The surface this nanobody covers on the bacterial UPF0235 protein COB72_03540 combines helices with an exposed stretch of strand, and mixes alanines and leucines with charged side chains. All structures and binding effects described here are computed, not measured.

Target sequence: MASNPQEPILIRIKAVPGASRDAIAGLLGDRLKIRISAAPEDGKANKAICKLLAKALDIKPAQIEIYKGHTNPEKTVKLVGCSLEHISRALDIDAAVIQLEPN

Starting nanobody: QVQLVESGGGVVQPGRSLRLSCAASGFTDSINAMGWYRQAPGKQRELVARIRVYVESTNYADSVKGRFTISRDNSKNTMYLQMNSLKPEDTAVYYCAASEGSYDDVPPDYWGQGTQVTVSS

Backbone model:
């Protein structure tokens, strides 16, 4: 909980529906590819995406929300209390590739 | 509460294959990675292969790349190490390990008791 609250991080993701299990599957261009088995309707996929990211990043679910693209497989996720370096190490990627520029 | 039990070790000739298994119990959602480590006589324990739970990512020691494959079967809570083209220098006690942290460079939190692999003529 106690972290630098100055800079939420926005990252670009791409959800792939119908996967046999939930997993973070590396980069797809400038998006983080995420395999989600939950149905895309009514926030089920969005809830599963946030749960998966929280587990992979070892952070609390309250630190993650869908920022844009609630009904689109291409989404923006907002992360608070989490550094870009932590995201890169925990997901084994260069997180700068998927980050939207902070404003 | 996490328990890890290795099996599949043995004595084999160079060039042959072995498949190690690691049966896991007591796993929680907080386990982020599993791996295989090995320790040869007189040497430090070293990473052989690591697989992450929530991220599709595997890592291998340079000495085993192309010969060893790590995999998991979530339905049986079991991890495997397929070891092909075995060499005498692969002789070691092989340990199954599990980690709660999300980082690759943090030591595992849980260890099995080990299984001996011996590669000799």
């Amino acid at each position: 909980m106690a972290s630098n609250p100055q800079e939420p991080i926005l990252i670009r993701i791409k959800a792939v529906p119908g996967a046999s299990r939930d997993a973070i599957a590396g980069l797809l261009g400038d998006r983080l590819k995420i395999r989600i088995s939950a149905a895309p309707e009514d926030g089920k996929a969005n809830k599963a995406i946030c749960k998966l990211l929280a587990k992979a990043l070892d952070i609390k679910p309250a630190q993650i929300e869908i920022y844009k693209g609630h009904t689109n497989p291409e989404k923006t996720v907002k992360l608070v209390g989490c550094s870009l370096e932590h995201i890169s190490r925990a997901l084994d990627i260069d997180a700068a590739v998927i980050q939207l520029e902070p404003n | 509460q996490v328990q890890l039990v290795e099996s599949g070790g043995g004595v084999v000739q160079p060039g042959r294959s072995l498949r190690l298994s690691c049966a896991a119990s007591g796993f929680t959602d907080s386990i982020n990675a599993m791996g295989w480590y090995r320790q040869a006589p007189g040497k430090q324990r070293e990473l052989v292969a690591r697989i992450r739970v929530y991220v599709e990512s595997t890592n291998y020691a340079d000495s085993v790349k192309g010969r060893f494959t790590i995999s998991r079967d979530n339905s049986k809570n079991t991890m495997y190490l397929q070891m092909n083209s075995l060499k005498p220098e692969d002789t070691a006690v092989y340990y199954c390990a599990a980690s709660e942290g999300s980082y690759d460079d943090v030591p595992p939190d849980y260890w099995g008791q080990g299984t001996q692999v011996t590669v000799s003529s």

Numbering runs sequentially along each chain, not by an antibody scheme. Substitutions are always in the binder, whose binding loops are CDR1, CDR2 and CDR3.

## Round 1: Arg52Lys, Tyr54Val, Tyr103Gln

In CDR2, Arg52 hydrogen-bonds to the target backbone at Arg89 and Ala90, while Tyr54 rests against target Leu52, Lys55 and Ala56. In CDR3, Tyr103 meets target His86 and Arg89. Does predicted binding go down after these substitutions?

Yes, it goes down, so the start remains the current lead. Lys52 adds a salt bridge to target Asp92 and Val54 keeps the helix contacts, but Gln103 retains only a hydrogen bond to His86. Losing aromatic surface may outweigh the new bridge.

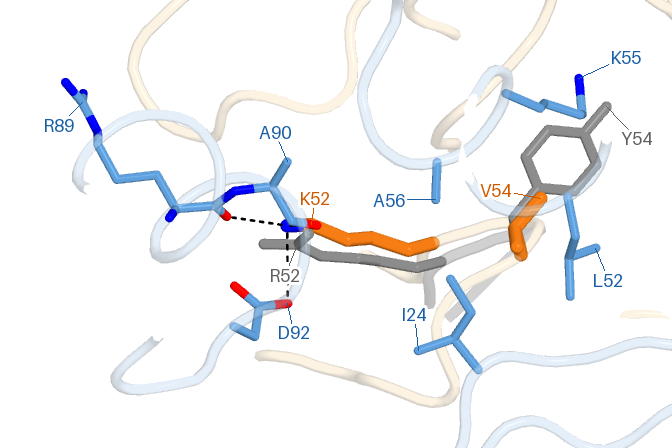
Tyr54Val and Arg52Lys, with old side chains gray, new ones orange, and target residues including Lys55 and Asp92 blue. In every panel, a dashed line is a polar contact in that particular model; the text counts only contacts that most of the models share.

## Round 2: Ser102Lys, Val106Ser

In CDR3, Ser102 touches target Ala90, and Val106 has no lasting partner. Is the variant predicted to be stronger or weaker?

Stronger, and it becomes the current lead. Lys102 makes a backbone hydrogen bond with target Asp58, Ser106 stays free, and Tyr103 loses its contacts. Positive charge near Asp58 may help, though neither substitution is tested alone.

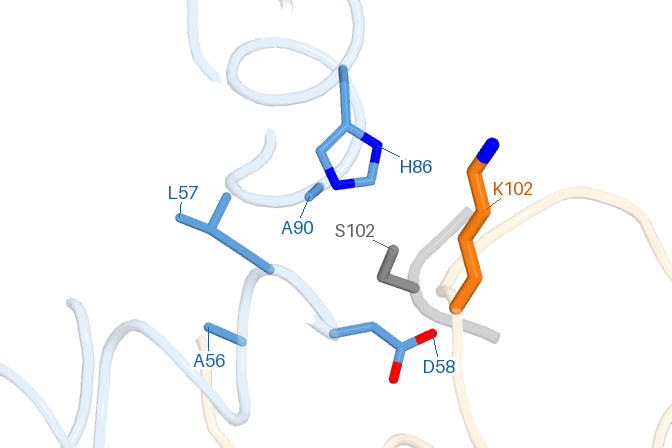
Ser102Lys beside target Asp58 and Ala90.

## Round 3: Arg52Lys, Tyr54Ile, Gly101Glu

Arg52 bonds to target Ala90's backbone, Tyr54 covers the helix around target Lys55, and CDR3's Gly101 grazes target Asp58. Is modelled binding better, or not?

It is far worse, and the lead stays. No reliable pose emerges, so contacts cannot explain the loss.

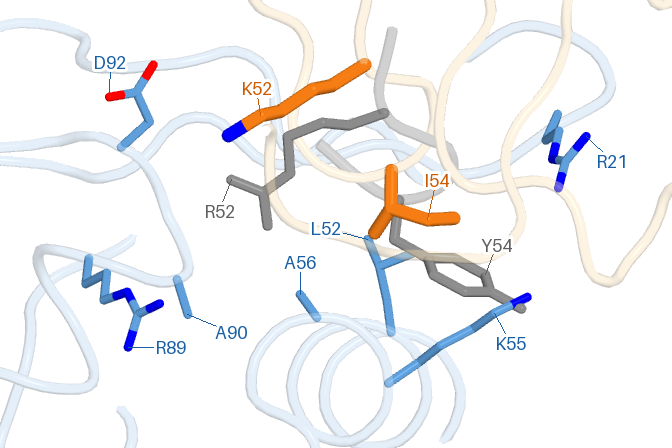
Tyr54Ile and Arg52Lys near target Leu52, Lys55 and Ala90.

## Round 4: Tyr54Asp, Val55Ala

Tyr54 lies on the same helix, and neighbouring Val55 touches target Leu91. How, does expected binding change?

It erodes sharply, and the pair is dropped. The binder cannot be placed with confidence, plausibly because both substitutions remove nonpolar surface and one puts a charge against a leucine.

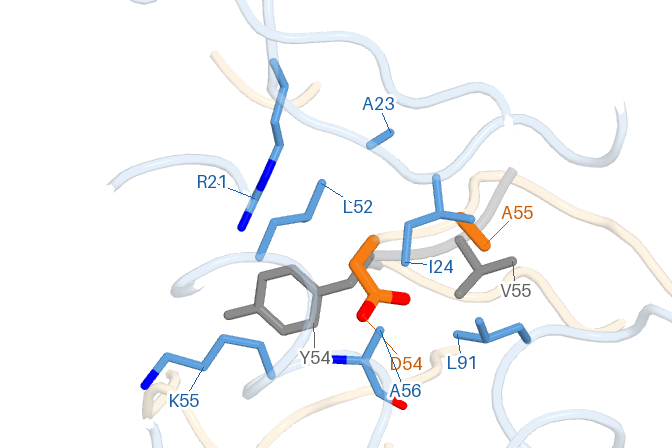
Tyr54Asp and Val55Ala laid onto the earlier pose, with target Leu52 and Leu91.

## Round 5: Arg52Gly, Tyr54Arg

Arg52 reaches target Ala90, and Tyr54 spans target Leu52, Lys55 and Ala56. What would you predict for complex formation?

It is predicted to be strongly disfavoured, so the lead holds. Gly52 makes no stable contact. Arg54 keeps the backbone hydrogen bond to target Ile24 but loses Ala56, and nearby Lys55 probably repels it.

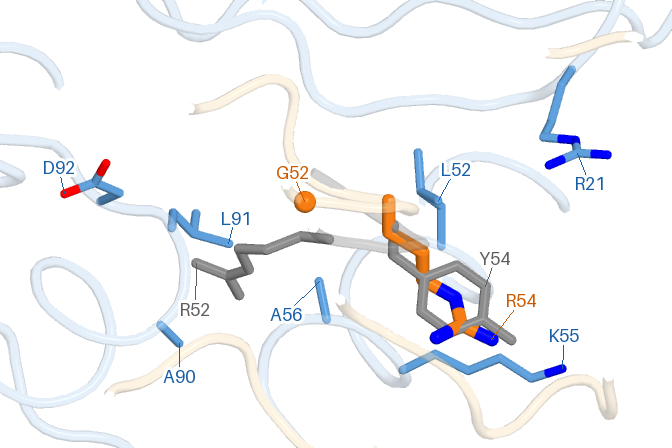
Tyr54Arg and Arg52Gly with target Lys55, Ala56 and Ala90.

## Round 6: Asn32Gln, Lys102Pro

CDR1's Asn32 has no regular partner, while Lys102 bonds with target Asp58. Do these substitutions improve predicted binding?

Yes, and both are carried forward. Gln32 hydrogen-bonds to target Lys55's backbone, Pro102 sits on target Ala90, and Tyr103 regains target His86 and Arg89. Glutamine's extra methylene may supply reach, while proline may steady the loop.

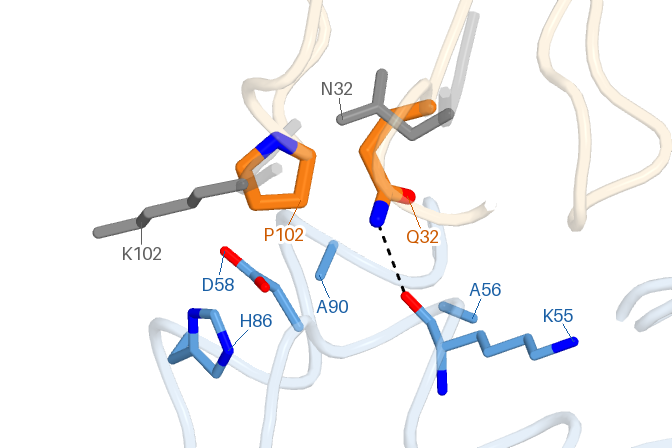
Lys102Pro and Asn32Gln near target Lys55, His86 and Ala90.

## Round 7: Asp29Glu, Arg52Glu, Tyr54Gly

CDR1's Asp29 forms a salt bridge with target Lys55, which Tyr54 also touches, and Arg52 bonds to target Ala90. Does computed binding fall?

Yes, steeply, and the lead is unchanged. There is no trustworthy pose, but glycine has no side chain to pack, and glutamate cannot donate arginine's hydrogen bond, so both are plausible causes.

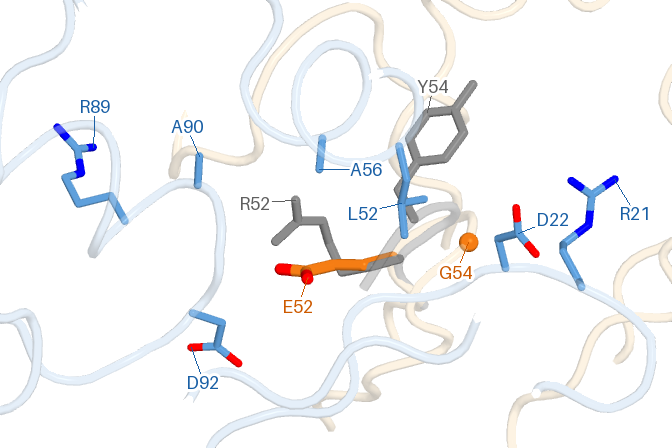
Tyr54Gly and Arg52Glu laid onto the earlier pose, with target Leu52 and Ala90.

## Round 8: Gln32Asn, Tyr103Gln

Gln32 bonds to target Lys55, and Tyr103 lies against target His86, Arg89 and Ala90. Should we expect a stronger binder or a weaker one?

A weaker one is predicted, and it is set aside. Asn32 only brushes the helix, and Gln103 holds no steady contact. Shorter reach and the missing ring may both contribute.

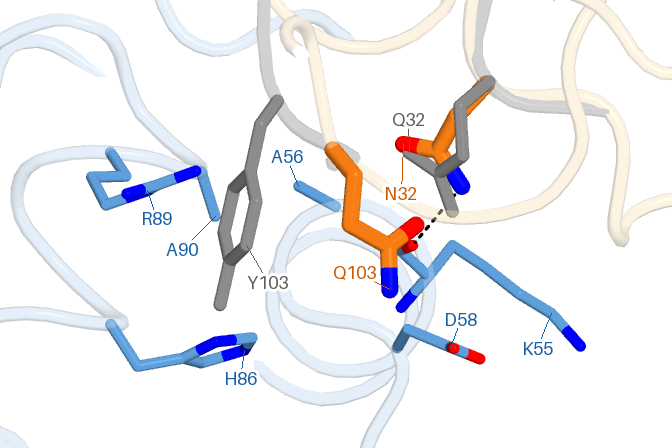
Tyr103Gln and Gln32Asn with target Lys55, His86 and Arg89.

## Round 9: Glu56Met, Pro102Asp

CDR2's Glu56 lies along target Ala23 and Ala25 and pairs with target Arg35. Pro102 touches target Ala90. Is predicted binding better afterwards, or not?

No, it is much worse, and neither is kept. Met56 preserves the alanine contacts without the salt bridge, Asp102 disengages, and Tyr103 loses target His86. An acid near target Asp58 may unsettle CDR3, though the two effects are not separated.

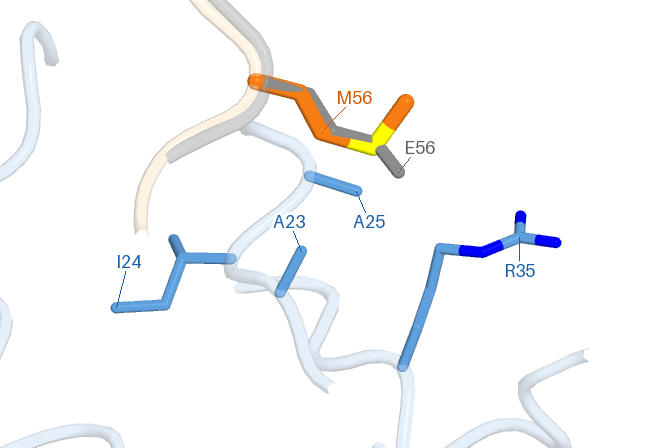
Glu56Met beside target Ala23, Ala25 and Arg35.

## Round 10: Arg52Leu, Tyr103Trp

Arg52 hydrogen-bonds to target Ala90, and Tyr103 to target His86. What happens to modelled binding?

It weakens, leaving the lead in place. Both new residues only skim the target, and binder Asp105 loses its salt bridge to target Arg89. Leucine's side chain cannot hydrogen-bond, and tryptophan may fit tyrosine's site poorly.

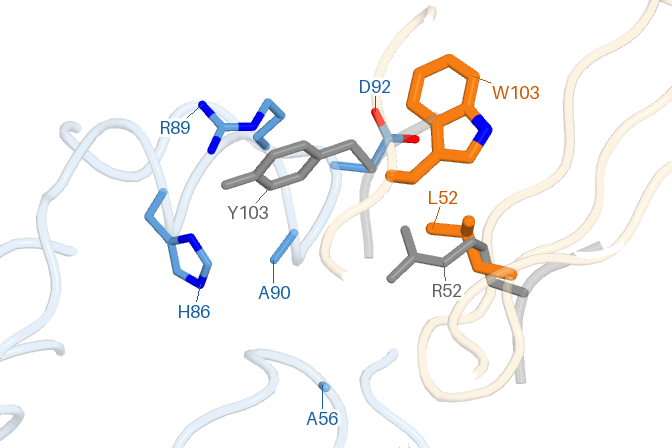
Tyr103Trp and Arg52Leu near target His86, Arg89 and Ala90.

## Round 11: Tyr54Glu, Glu56Ile

Both original residues pair their backbones with target Ile24, while their side chains meet the Lys55 helix and Arg35 of the target, respectively. How should complex formation respond?

It is predicted to be heavily disfavoured, and the variant is discarded. No dependable pose results. Trading a ring for a charge beside target Leu52 is a likely cost.

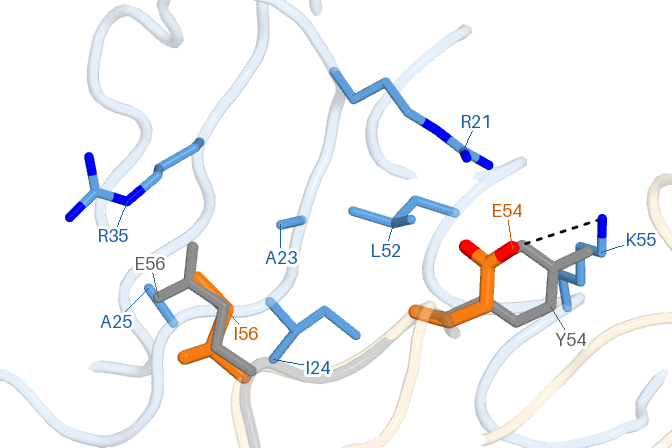
Tyr54Glu and Glu56Ile with target Ile24, Arg35 and Leu52.

## Round 12: Glu56Ile, Glu100Leu, Asp104Pro

Glu56 bridges to target Arg35. In CDR3, Glu100 has no stable partner, and Asp104 sits near target Asp92. Does this combination improve computed binding?

Yes, and it becomes the current lead. Ile56 keeps the backbone pairing and alanine contacts, Leu100 stays unengaged, and Pro104 rests on Asp92. Relieving repulsion between the aspartates may outweigh the salt bridges lost at binder positions 56 and 29, though the credit cannot be assigned.

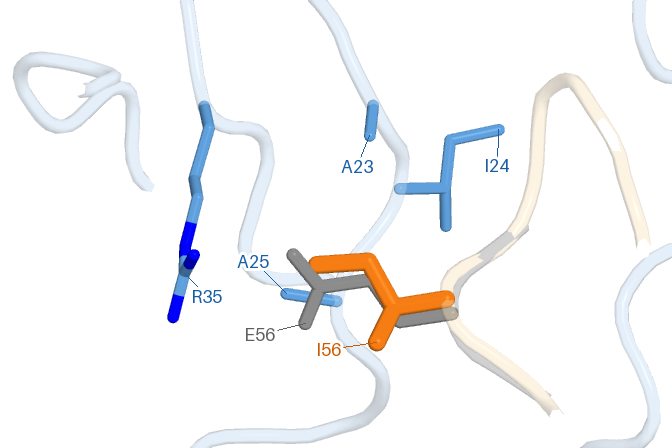
Glu56Ile beside target Ala23, Ile24, Ala25 and Arg35.

## Round 13: Asp29Ile, Tyr103Leu

Asp29 now only grazes target Lys55, while Tyr103 engages target His86, Arg89 and Ala90. Does predicted binding drop?

Yes, it drops, and the lead stands. Ile29 finds no lasting contact. Leu103 keeps Arg89 and Ala90 but loses His86, suggesting that nonpolar bulk replaces only part of what tyrosine offers.

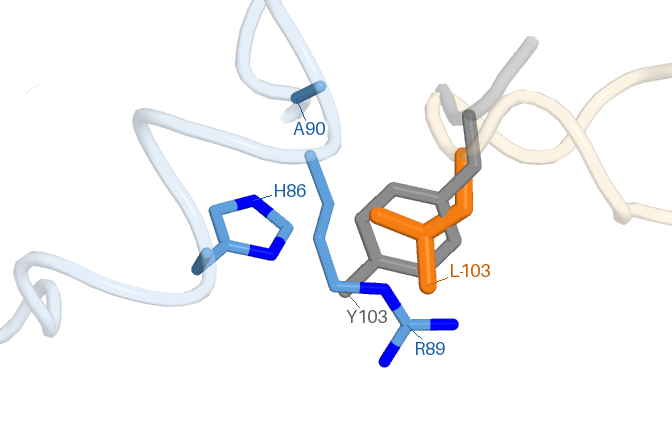
Tyr103Leu with target His86, Arg89 and Ala90.

## Round 14: Tyr54Glu, Val55Thr

Tyr54 covers target Leu52, Lys55 and Ala56, and Val55 leans on target Ile24. Which describes the modelled variant, stronger or weaker?

Far weaker, so it goes no further. No convincing pose is found, perhaps because both substitutions bring polar groups to a largely nonpolar patch.

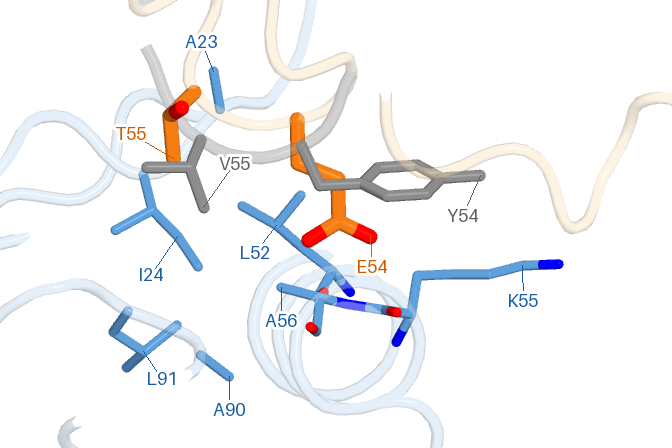
Tyr54Glu and Val55Thr laid onto the earlier pose, with target Ile24 and Leu52.

## Round 15: Asp29Asn, Tyr54Val, Tyr103Arg

Asp29 brushes target Lys55, Tyr54 lies on that helix, and Tyr103 sits against target His86, Arg89 and Ala90. Is expected binding better, or not?

It is far worse, and the lead remains. Asn29 gains a backbone hydrogen bond with Lys55, but Val54 keeps only its backbone pairing, Arg103 scarcely reaches His86, and binder Asp105 loses Arg89. Removing both rings probably sacrifices too much packing.

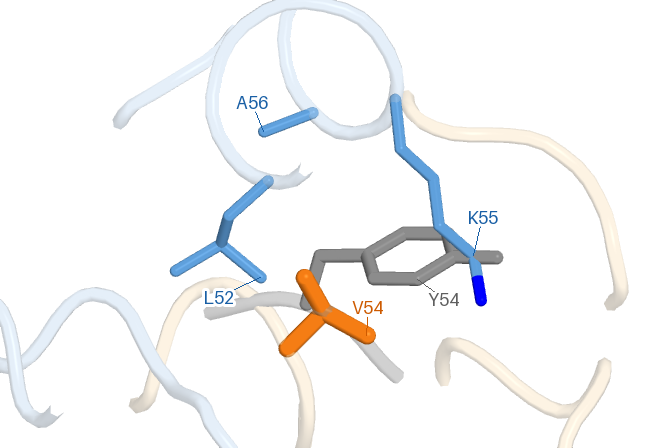
Tyr54Val beside target Leu52, Lys55 and Ala56.

## Round 16: Val55Ile, Ile56Glu

Val55 touches target Ile24, and Ile56 covers target Ala23 and Ala25. How do these substitutions change predicted binding?

They leave it about level, and the current lead is retained. Ile55 adds target Ala56 and Leu91, and Glu56 restores the bridge to target Arg35. The added contacts bring no clear gain, perhaps because stripping water from charged groups offsets their pairing.

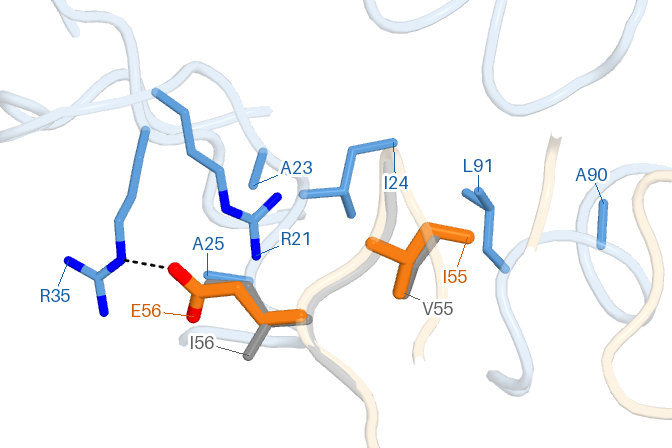
Ile56Glu and Val55Ile near target Ile24, Arg35 and Leu91.

## What does this target want?

The best design comes from round 12 and is predicted to bind far better than the start. It carries Asn32Gln, Glu56Ile, Glu100Leu, Ser102Pro, Asp104Pro and Val106Ser.

Final sequence: QVQLVESGGGVVQPGRSLRLSCAASGFTDSIQAMGWYRQAPGKQRELVARIRVYVISTNYADSVKGRFTISRDNSKNTMYLQMNSLKPEDTAVYYCAASLGPYPDSPPDYWGQGTQVTVSS

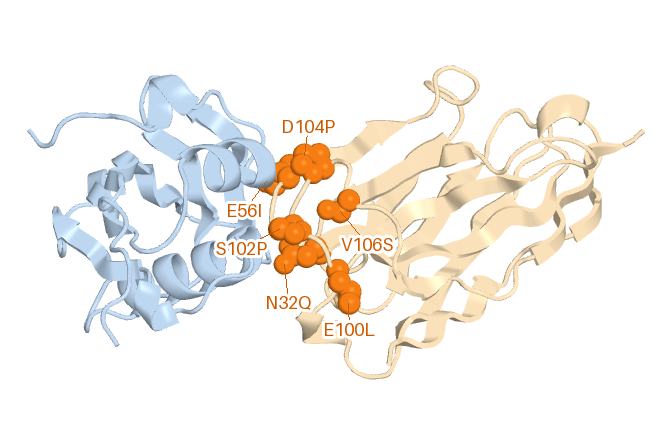
The final complex, with the target pale blue, the binder pale orange, and side chains differing from the start as orange spheres.

The predictions favour a CDR2 that pairs its backbone with target Ile24 through positions 54 and 56, lays Tyr54 across target Leu52, Lys55 and Ala56, and extends Arg52 to target Ala90's backbone. Position 55 suits valine or isoleucine, and position 56 accommodates isoleucine or glutamate, so the bridge to target Arg35 appears optional.

Elsewhere they favour Gln32 reaching target Lys55's backbone, Asp105 pairing with target Arg89, and Tyr103 against target His86, Arg89 and Ala90, flanked by prolines. Because substitutions always come in groups, these individual preferences are inferences. Still, every variant replacing Arg52, Tyr54 or Tyr103 fares worse, and the predictions also lean against small or polar residues at 55 and acidic CDR3 side chains near target Asp58 or Asp92.